# Changes to a minibinder against a PilZ domain-containing protein

The target was a PilZ domain-containing protein.

Target sequence: MLEQEFFTVYHKLIANIELMSCKFLLPSITQFESEIPTPFSVINQFSQLDKFNHQARLELQNKNLNHTLELLENQNSKLNLLLTFILSQQDQEQYRHSTLSFGASQFSYVSEDKLKVNTIVRVKLFLEHPPSAIYSYGEIINCKKMEQNWIVTVKYRLLQDCDQDLLIKAALYQQKKLLRQRSSNQEQ

Starting binder sequence: DDDDDEIEIIKIQLMKMIRVLYLLIKELKKHGPSDETESMIKALAELYRELKDGDLDKEDLKDFVGQLYKILMALVEGFIKLFAEDEDEDEDE

A model of the two together, with the target as the first chain:
Amino acid sequence: MLEQEFFTVYHKLIANIELMSCKFLLPSITQFESEIPTPFSVINQFSQLDKFNHQARLELQNKNLNHTLELLENQNSKLNLLLTFILSQQDQEQYRHSTLSFGASQFSYVSEDKLKVNTIVRVKLFLEHPPSAIYSYGEIINCKKMEQNWIVTVKYRLLQDCDQDLLIKAALYQQKKLLRQRSSNQEQ
Amino acid sequence: DDDDDEIEIIKIQLMKMIRVLYLLIKELKKHGPSDETESMIKALAELYRELKDGDLDKEDLKDFVGQLYKILMALVEGFIKLFAEDEDEDEDE
């Protein structure tokens, strides 16, 4: 069996990083899945629904049910606003950090304090492309001093497969965007 | 024919929306069960059963969209009230 490390990209995402006590034990997979807050569980399903609704709208335009589909799309928009509102309540200021880099296997961030390697962290990542949110448990695997701060690397320990796919897509999007920006900025 | 295709497309979308609404109602219920949340759950379960098993025409689908709108707006009010109550309290800590 091969366990592949995925690449990381330097990009700032909003993250909530909650340090768990040294006595904390990772939940079982069943417990982990049951504790995922509802907005994290459904946001991706709803985003994919919007894509298919657009295609259905184009196919049903000028037919008897096009008005009904339009009303349903309006309701989907209101549901999306509700989901976004609920998701914003999951971002807790006391745990808020910004990533330095992220990928599908791990992420890094800057901490003002030295943190103990092997500490378990509860992680919420708020992705931009595609718009989504990730709930995970990770482990601090590295903490290196950099000037006055510490660069902390967190490896995901409990992460849903669908969320790993989202992280791959998000990292590829940012890598492609970064390479385009370098090409544009080379002409200083 | 073409009408049956239209009904099936919208039926699938309604069933997906019902599933999302059901999960959100269960989340709201965790913060305090009420007769309203139990009523919304029962209404969604009946709508889902009829969408899955029923022989629906276009007027049925329009009625279902209307019923889902009422549930959605009640759910919006429930969550806004829940989080507004947290904001109105003096969070000294």

All structures and outcomes here were computed from models of the binding interface, and none was measured.

## Trial 1: D2A/E27R

D2A/E27R underperformed the starting design in silico. Both positions lay in the binder's first helix, where Asp2 had only grazed target Lys63, while Glu27 had rested against target Thr38 and formed a hydrogen bond with it. The variant could not be placed reliably on the target, so its new contacts were unknown. Replacing an acid with a longer, positively charged arginine may have upset the pairing with Thr38, but the effect could not be separated from that of D2A. Neither change was kept.

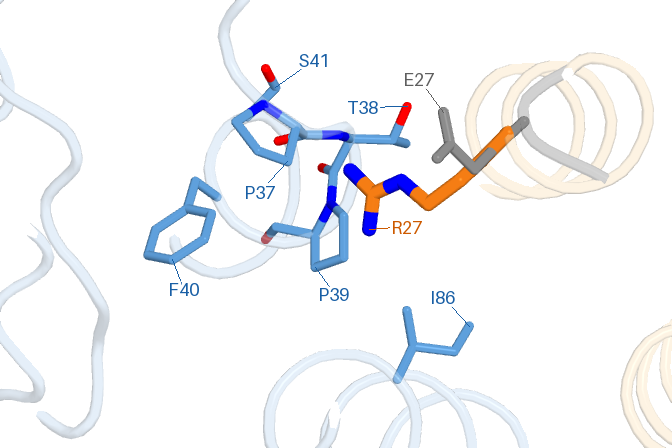
E27R in the variant laid onto the earlier design's pose, near target Thr38, Pro39 and Ile86, with the old side chain gray, the new one orange and target residues blue. In every panel, a dashed line is a polar contact in that particular model; only those that persist from model to model count as bonds in the text.

## Trial 2: Y69E

With Y69E, the design ranked about level with the running best. Tyr69, in the binder's third helix, had lain against target Gln75 and Lys78. Glutamate stayed in contact with Gln75, added a hydrogen bond to it and formed a salt bridge with Lys78. Meanwhile, the hydrogen bond from the backbone of binder Val65 to target Gln75 disappeared. The new polar interactions seemed only to make up for that bond and the lost aromatic surface, and Tyr69 stayed.

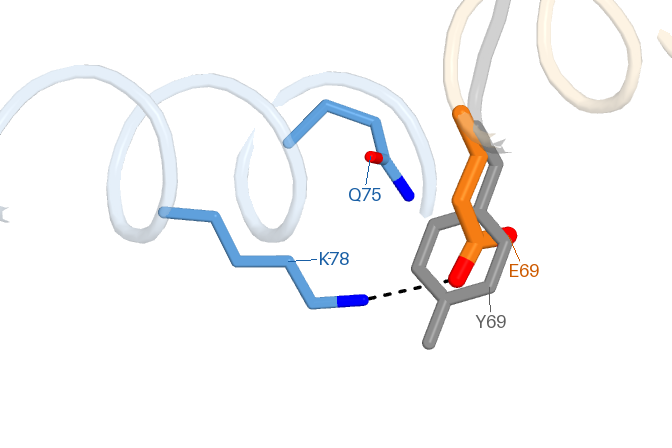
Y69E beside target Gln75 and Lys78.

## Trial 3: F79V

F79V ranked worse than the running best. Phe79, farther along the binder's third helix, had nestled against target Leu82 and Ile86, and with valine there the predicted binding mode became uncertain. Valine is also hydrophobic, but it is much shorter and less suited to a helix. It probably could not cover the nonpolar surface that the ring had reached, and the change was dropped.

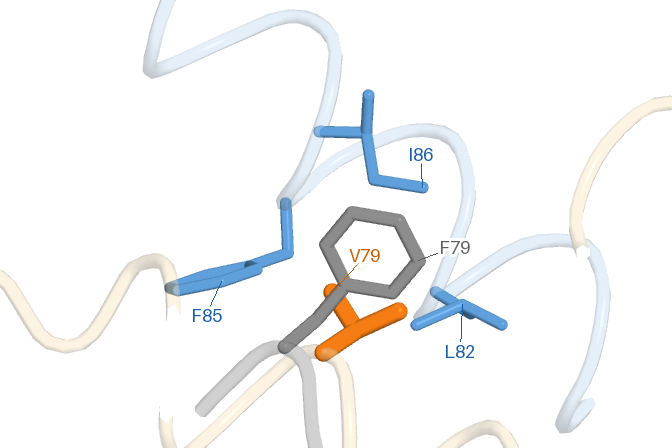
F79V with target Leu82, Phe85 and Ile86.

## Trial 4: I10V

I10V left the ranking essentially unchanged. In the binder's first helix, Ile10 had met a leucine cluster made of target Leu60, Leu65 and Leu69, of which the shorter valine retained only Leu65. Elsewhere, binder Glu6 gained contact with target Asn64 and a hydrogen bond to the backbone of target Leu65, and binder Met17 reached target Leu72. These adjustments may have offset the missing carbon at a position that remained nonpolar. Ile10 was retained.

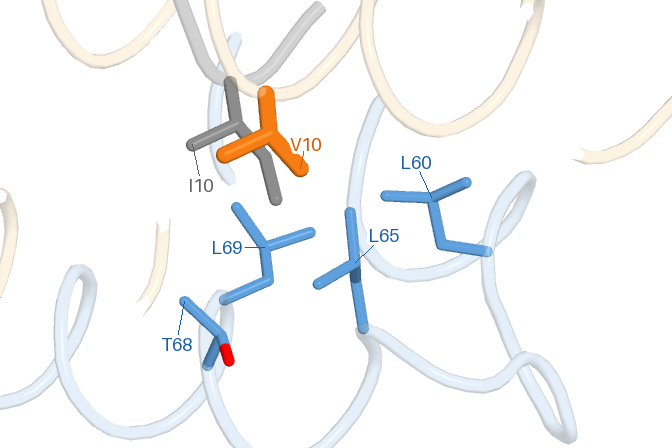
I10V among target Leu60, Leu65, Thr68 and Leu69.

## Trial 5: V65D

The V65D variant underperformed in silico. Val65 sat in the binder's third helix, with its backbone hydrogen-bonded to target Gln75, and the aspartate variant yielded no dependable model of the complex. Aspartate has the same backbone groups, so that bond alone did not explain the result. A charge close to target Leu71 and Leu72 may have been costly to bury, and aspartate also tends to weaken helices. Val65 remained in place.

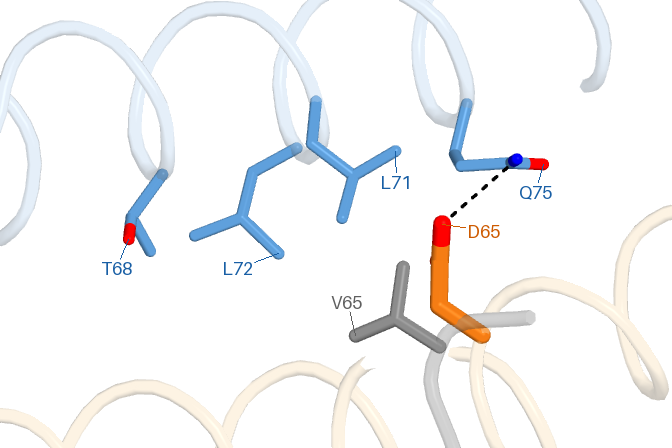
V65D near target Thr68, Leu71, Leu72 and Gln75.

## Trial 6: V20I

V20I outperformed the running best in silico. From the binder's first helix, Val20 had reached only target Leu79. Isoleucine held on to that contact and extended to target Gln45, Phe46 and Leu49, so it touched both of the target helices flanking this site. Its extra carbon appeared to fill a largely hydrophobic space that valine had left open. Binder Val65 also gained contact with target Leu72, while binder Lys62 lost touch with target Thr68. The variant became the running best.

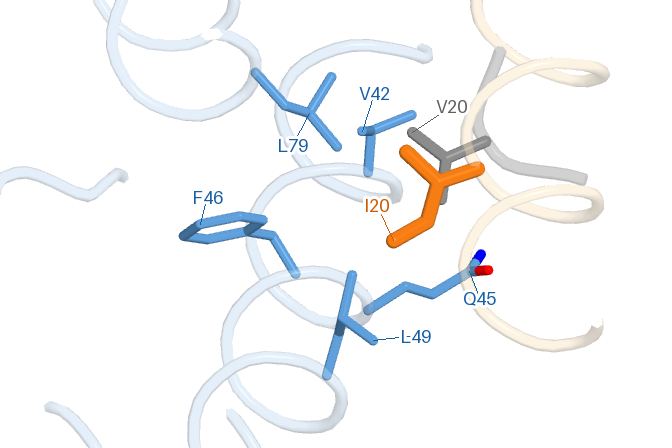
V20I surrounded by target Val42, Gln45, Phe46, Leu49 and Leu79.

## Trial 7: Q13L

Adding Q13L made the design rank better. Gln13, in the binder's first helix, had sat against target Phe52, Asn53 and Leu72 and formed a hydrogen bond with Asn53. Leucine kept the same neighbors without that bond. The likely explanation was that a nonpolar side chain suited Phe52 and Leu72 better than an amide, whose hydrogen bond may have done little more than repay the cost of leaving water. Q13L was carried forward with V20I.

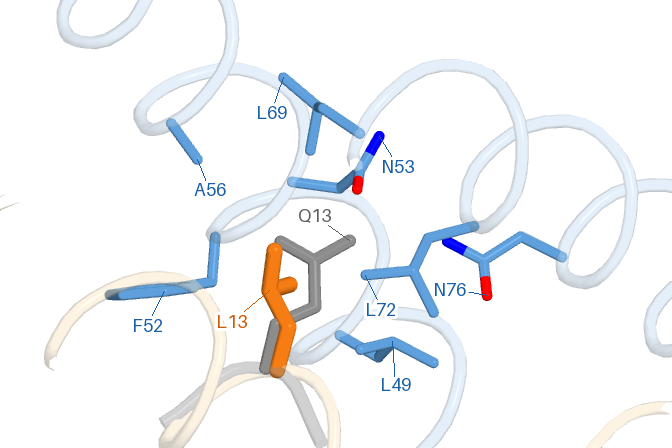
Q13L facing target Leu49, Phe52, Asn53 and Leu72.

## Trial 8: R19H/V65Y

R19H/V65Y ranked far worse than the running best. Arg19, in the binder's first helix, had hydrogen-bonded to target Gln45. Val65, in its third helix, had touched target Leu72 and kept its backbone bond to target Gln75. No trustworthy arrangement emerged for the variant. Histidine may have been too short to reach Gln45, and tyrosine too bulky for the space held by valine. Together with V65D, this hinted that position 65 preferred a small nonpolar residue, although R19H could also have caused the drop. Both changes were discarded.

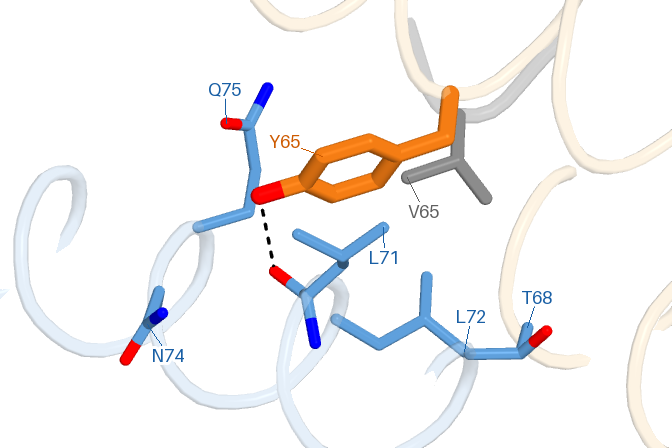
V65Y alongside target Thr68, Leu71, Leu72, Asn74 and Gln75.

## Trial 9: E27Y

E27Y outperformed the running best in silico by a wide margin. Toward the end of the binder's first helix, Glu27 had touched target Thr38 and hydrogen-bonded to it. Tyrosine gave up that bond but lay against both Thr38 and Pro39 of the target, and formed a new hydrogen bond with target Gln90. Aromatic rings sit well against proline, so the gain plausibly came from a broad contact surface combined with a polar tip. The arginine tried here alongside D2A had offered length but no ring. E27Y joined the running best.

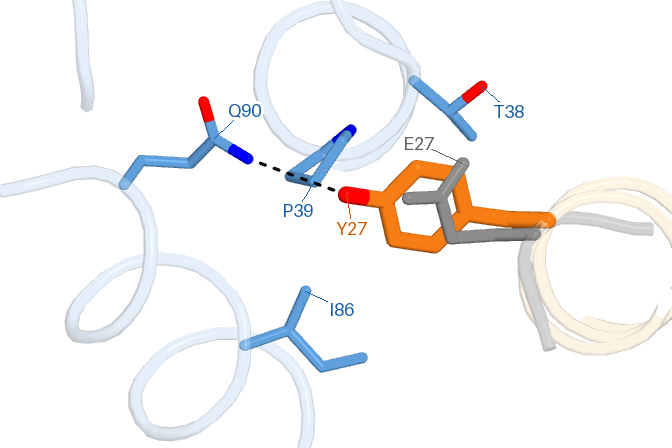
E27Y with target Thr38, Pro39, Ile86 and Gln90.

## Trial 10: L75R

After L75R, the design underperformed by a large margin in silico. Leu75, in the binder's third helix, made only slight contact with target Leu82 in the running best, and the arginine variant had no clearly predicted placement. So small a contact did not account for so large a drop. The leucine may have helped hold the binder's own helices together, or the new charge may have been poorly tolerated beside a hydrophobic part of the target. The change was rejected.

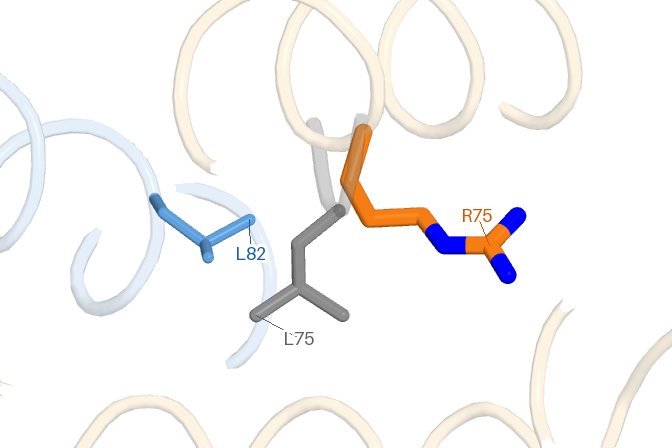
L75R next to target Leu82.

## Trial 11: D3E/I12R

D3E/I12R ranked better than the running best. Both changes were in the binder's first helix. Asp3 had brushed target Asn64, and Glu3 instead lightly touched target Asn62 and Leu65. Ile12 had leaned on target Phe52, whereas Arg12 made no persistent contact with the target.

The new interactions appeared at other positions. Binder Glu6 formed hydrogen bonds to the backbone of target loop residues Gln61 and Asn62, and binder Ile7 met target Leu65. In exchange, binder Ile9 lost target Glu59 and binder Met17 lost target Gln75. The start of the helix may have settled more favorably against the loop, but neither change could be credited alone. Both were carried forward.

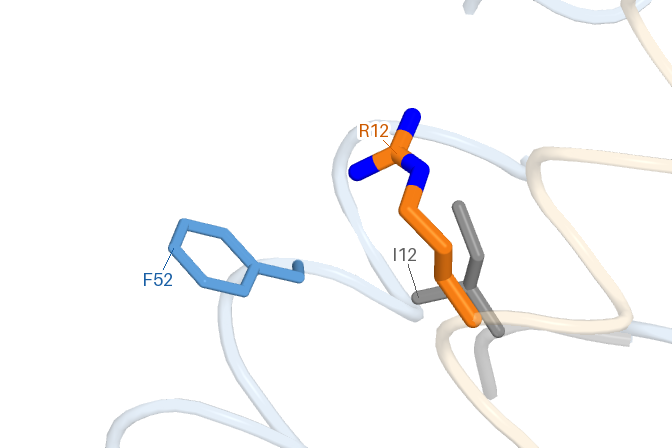
I12R near target Phe52.

## Trial 12: D5K

D5K neither outperformed nor underperformed the running best in silico. Near the start of the binder's first helix, neither aspartate nor lysine maintained contact with the target. Reversing the charge apparently mattered little at a position outside the interface, and Asp5 was kept.

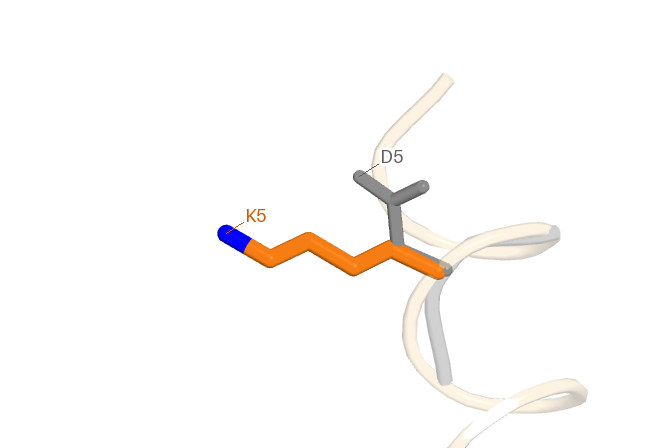
D5K, with no target residue close enough to be drawn.

## Trial 13: E46K

The ranking stayed about the same with E46K. This position lay in the binder's second helix and had no lasting target contact before or after the change. Either charged side chain was probably accommodated by the surrounding water. The running best retained Glu46.

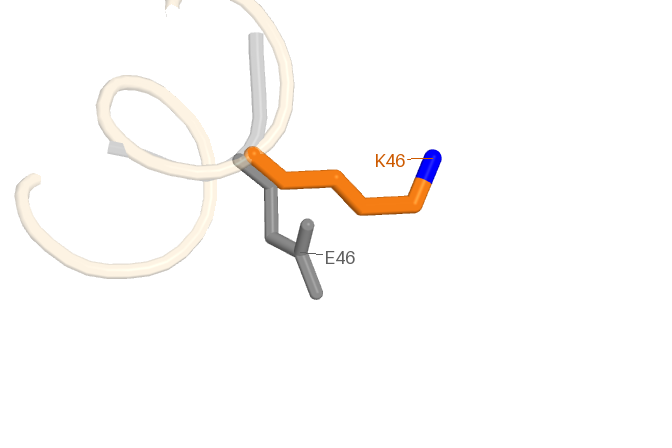
E46K, with no target residue within drawing range.

## Trial 14: I10T

I10T underperformed the running best in silico. Binder Ile10 had fitted against target Leu60, Leu65 and Leu69, but threonine only skimmed target Leu65, Thr68 and Leu69. Binder Glu6 traded its bonds to the backbone of target Gln61 and Asn62 for contacts with target Lys63 and Leu65. Binder Ile7 lost target Leu65, while binder Val65 gained target Thr68.

Valine, which is about the size of threonine, had been tolerated here in an earlier design. That pointed to the polar hydroxyl among the leucines as a likelier problem than size alone. Ile10 stayed.

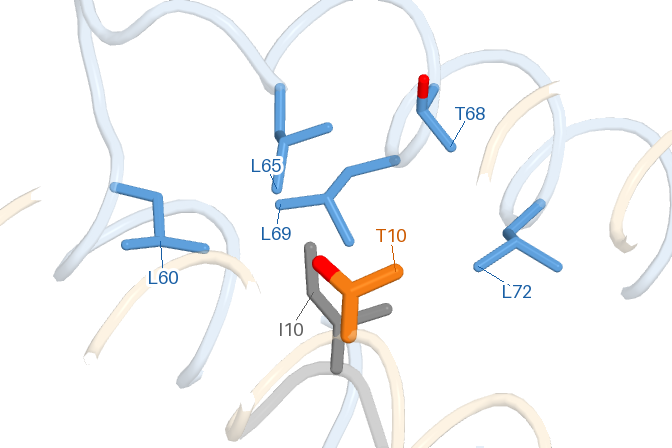
I10T amid target Leu60, Leu65, Thr68, Leu69 and Leu72.

## Trial 15: L13M

With L13M, the design ranked worse. In the running best, binder Leu13 contacted target Leu49, Phe52, Asn53 and Leu72, and methionine exchanged Leu49 for target Leu69. Binder Glu6 again lost its bonds to the loop backbone, touching target Leu65 instead. Binder Met17 regained target Gln75, and binder Tyr69 formed a hydrogen bond with target Lys78, but these additions evidently did not compensate. Since leucine had surpassed both glutamine and methionine, the site seemed to prefer a compact, branched hydrophobe to a longer, more flexible chain. Leu13 was kept.

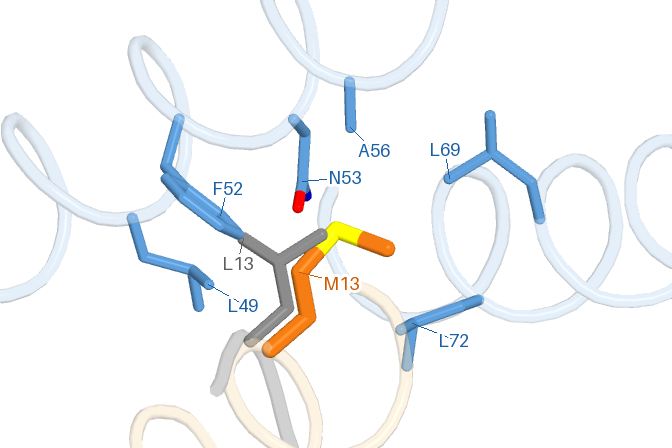
L13M with target Leu49, Phe52, Asn53, Leu69 and Leu72.

## Trial 16: E3D/L23F

E3D/L23F ranked far worse than the running best. In the binder's first helix, Leu23 had rested on target Val42, whereas phenylalanine met the more polar target Gln45. Restoring Asp3 moved that position's faint contact from target Asn62 and Leu65 back to Asn64. Binder Ile7 lost target Leu65, and binder Glu6 swapped its bonds with the backbone of target Gln61 and Asn62 for one with that of Asn64, while also touching target Lys63 and Leu65.

The ring may have been too large to sit on Val42, but the two changes could not be disentangled. The Glu6 bonds had also vanished in I10T and L13M with Glu3 present, so their loss did not single out E3D. Neither change was adopted.

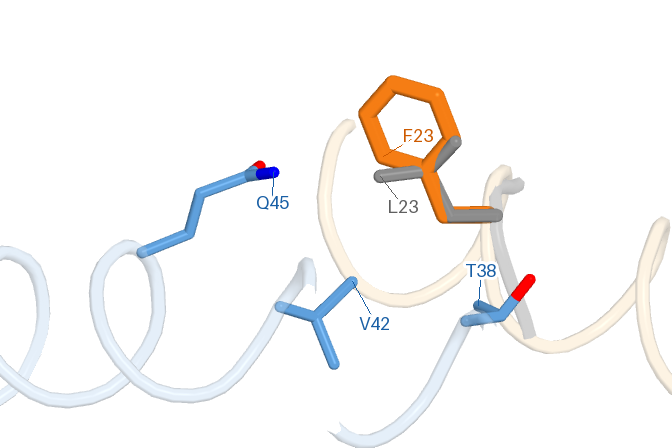
L23F beside target Thr38, Val42 and Gln45.

## The final design

The overall best design was the one from trial 11, carrying D3E/I12R/Q13L/V20I/E27Y. It ranked far better than the starting design, and its interface was predicted with confidence.

Final binder sequence: DDEDDEIEIIKRLLMKMIRILYLLIKYLKKHGPSDETESMIKALAELYRELKDGDLDKEDLKDFVGQLYKILMALVEGFIKLFAEDEDEDEDE

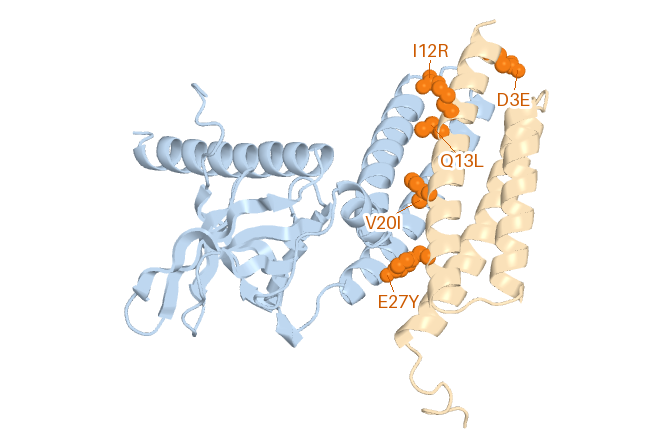
The whole final complex, with the target pale blue, the binder pale orange and the side chains that differ from the start shown as orange spheres.

## What this target wants from a binder

The predictions favored a mostly hydrophobic face built from the binder's first and third helices, with side chains closely matched to the available space. On the first helix, they favored isoleucine or valine at position 10 against the target's leucine cluster, leucine at 13 against target Phe52 and Leu72, and isoleucine at 20 between target Phe46, Leu49 and Leu79. Binder Leu23 and Leu24 continued this face over target Val42 and Leu83. Polar anchors lay at either end: binder Tyr27, which covered target Thr38 and Pro39 and bonded to Gln90, and binder Glu6, which bonded to the target's loop backbone.

On the third helix, the models favored keeping the small Val65, the nonpolar Leu75 and the large Phe79, the last against target Leu82 and Ile86. Binder Leu72, Val76 and Phe83 also lined the interface but were never varied. Position 69 accepted tyrosine or glutamate, and reversing the charge at 5 or 46 made little difference.

The predictions argued against threonine at binder position 10, glutamine or methionine at 13, aspartate at 65, arginine at 75 and valine at 79. Larger rings at 23 and 65 were also suspect, and Glu3 and Arg12 looked useful, though all of these were judged only in paired changes. Overall, well-fitted nonpolar contact did more for predicted binding than added charge did.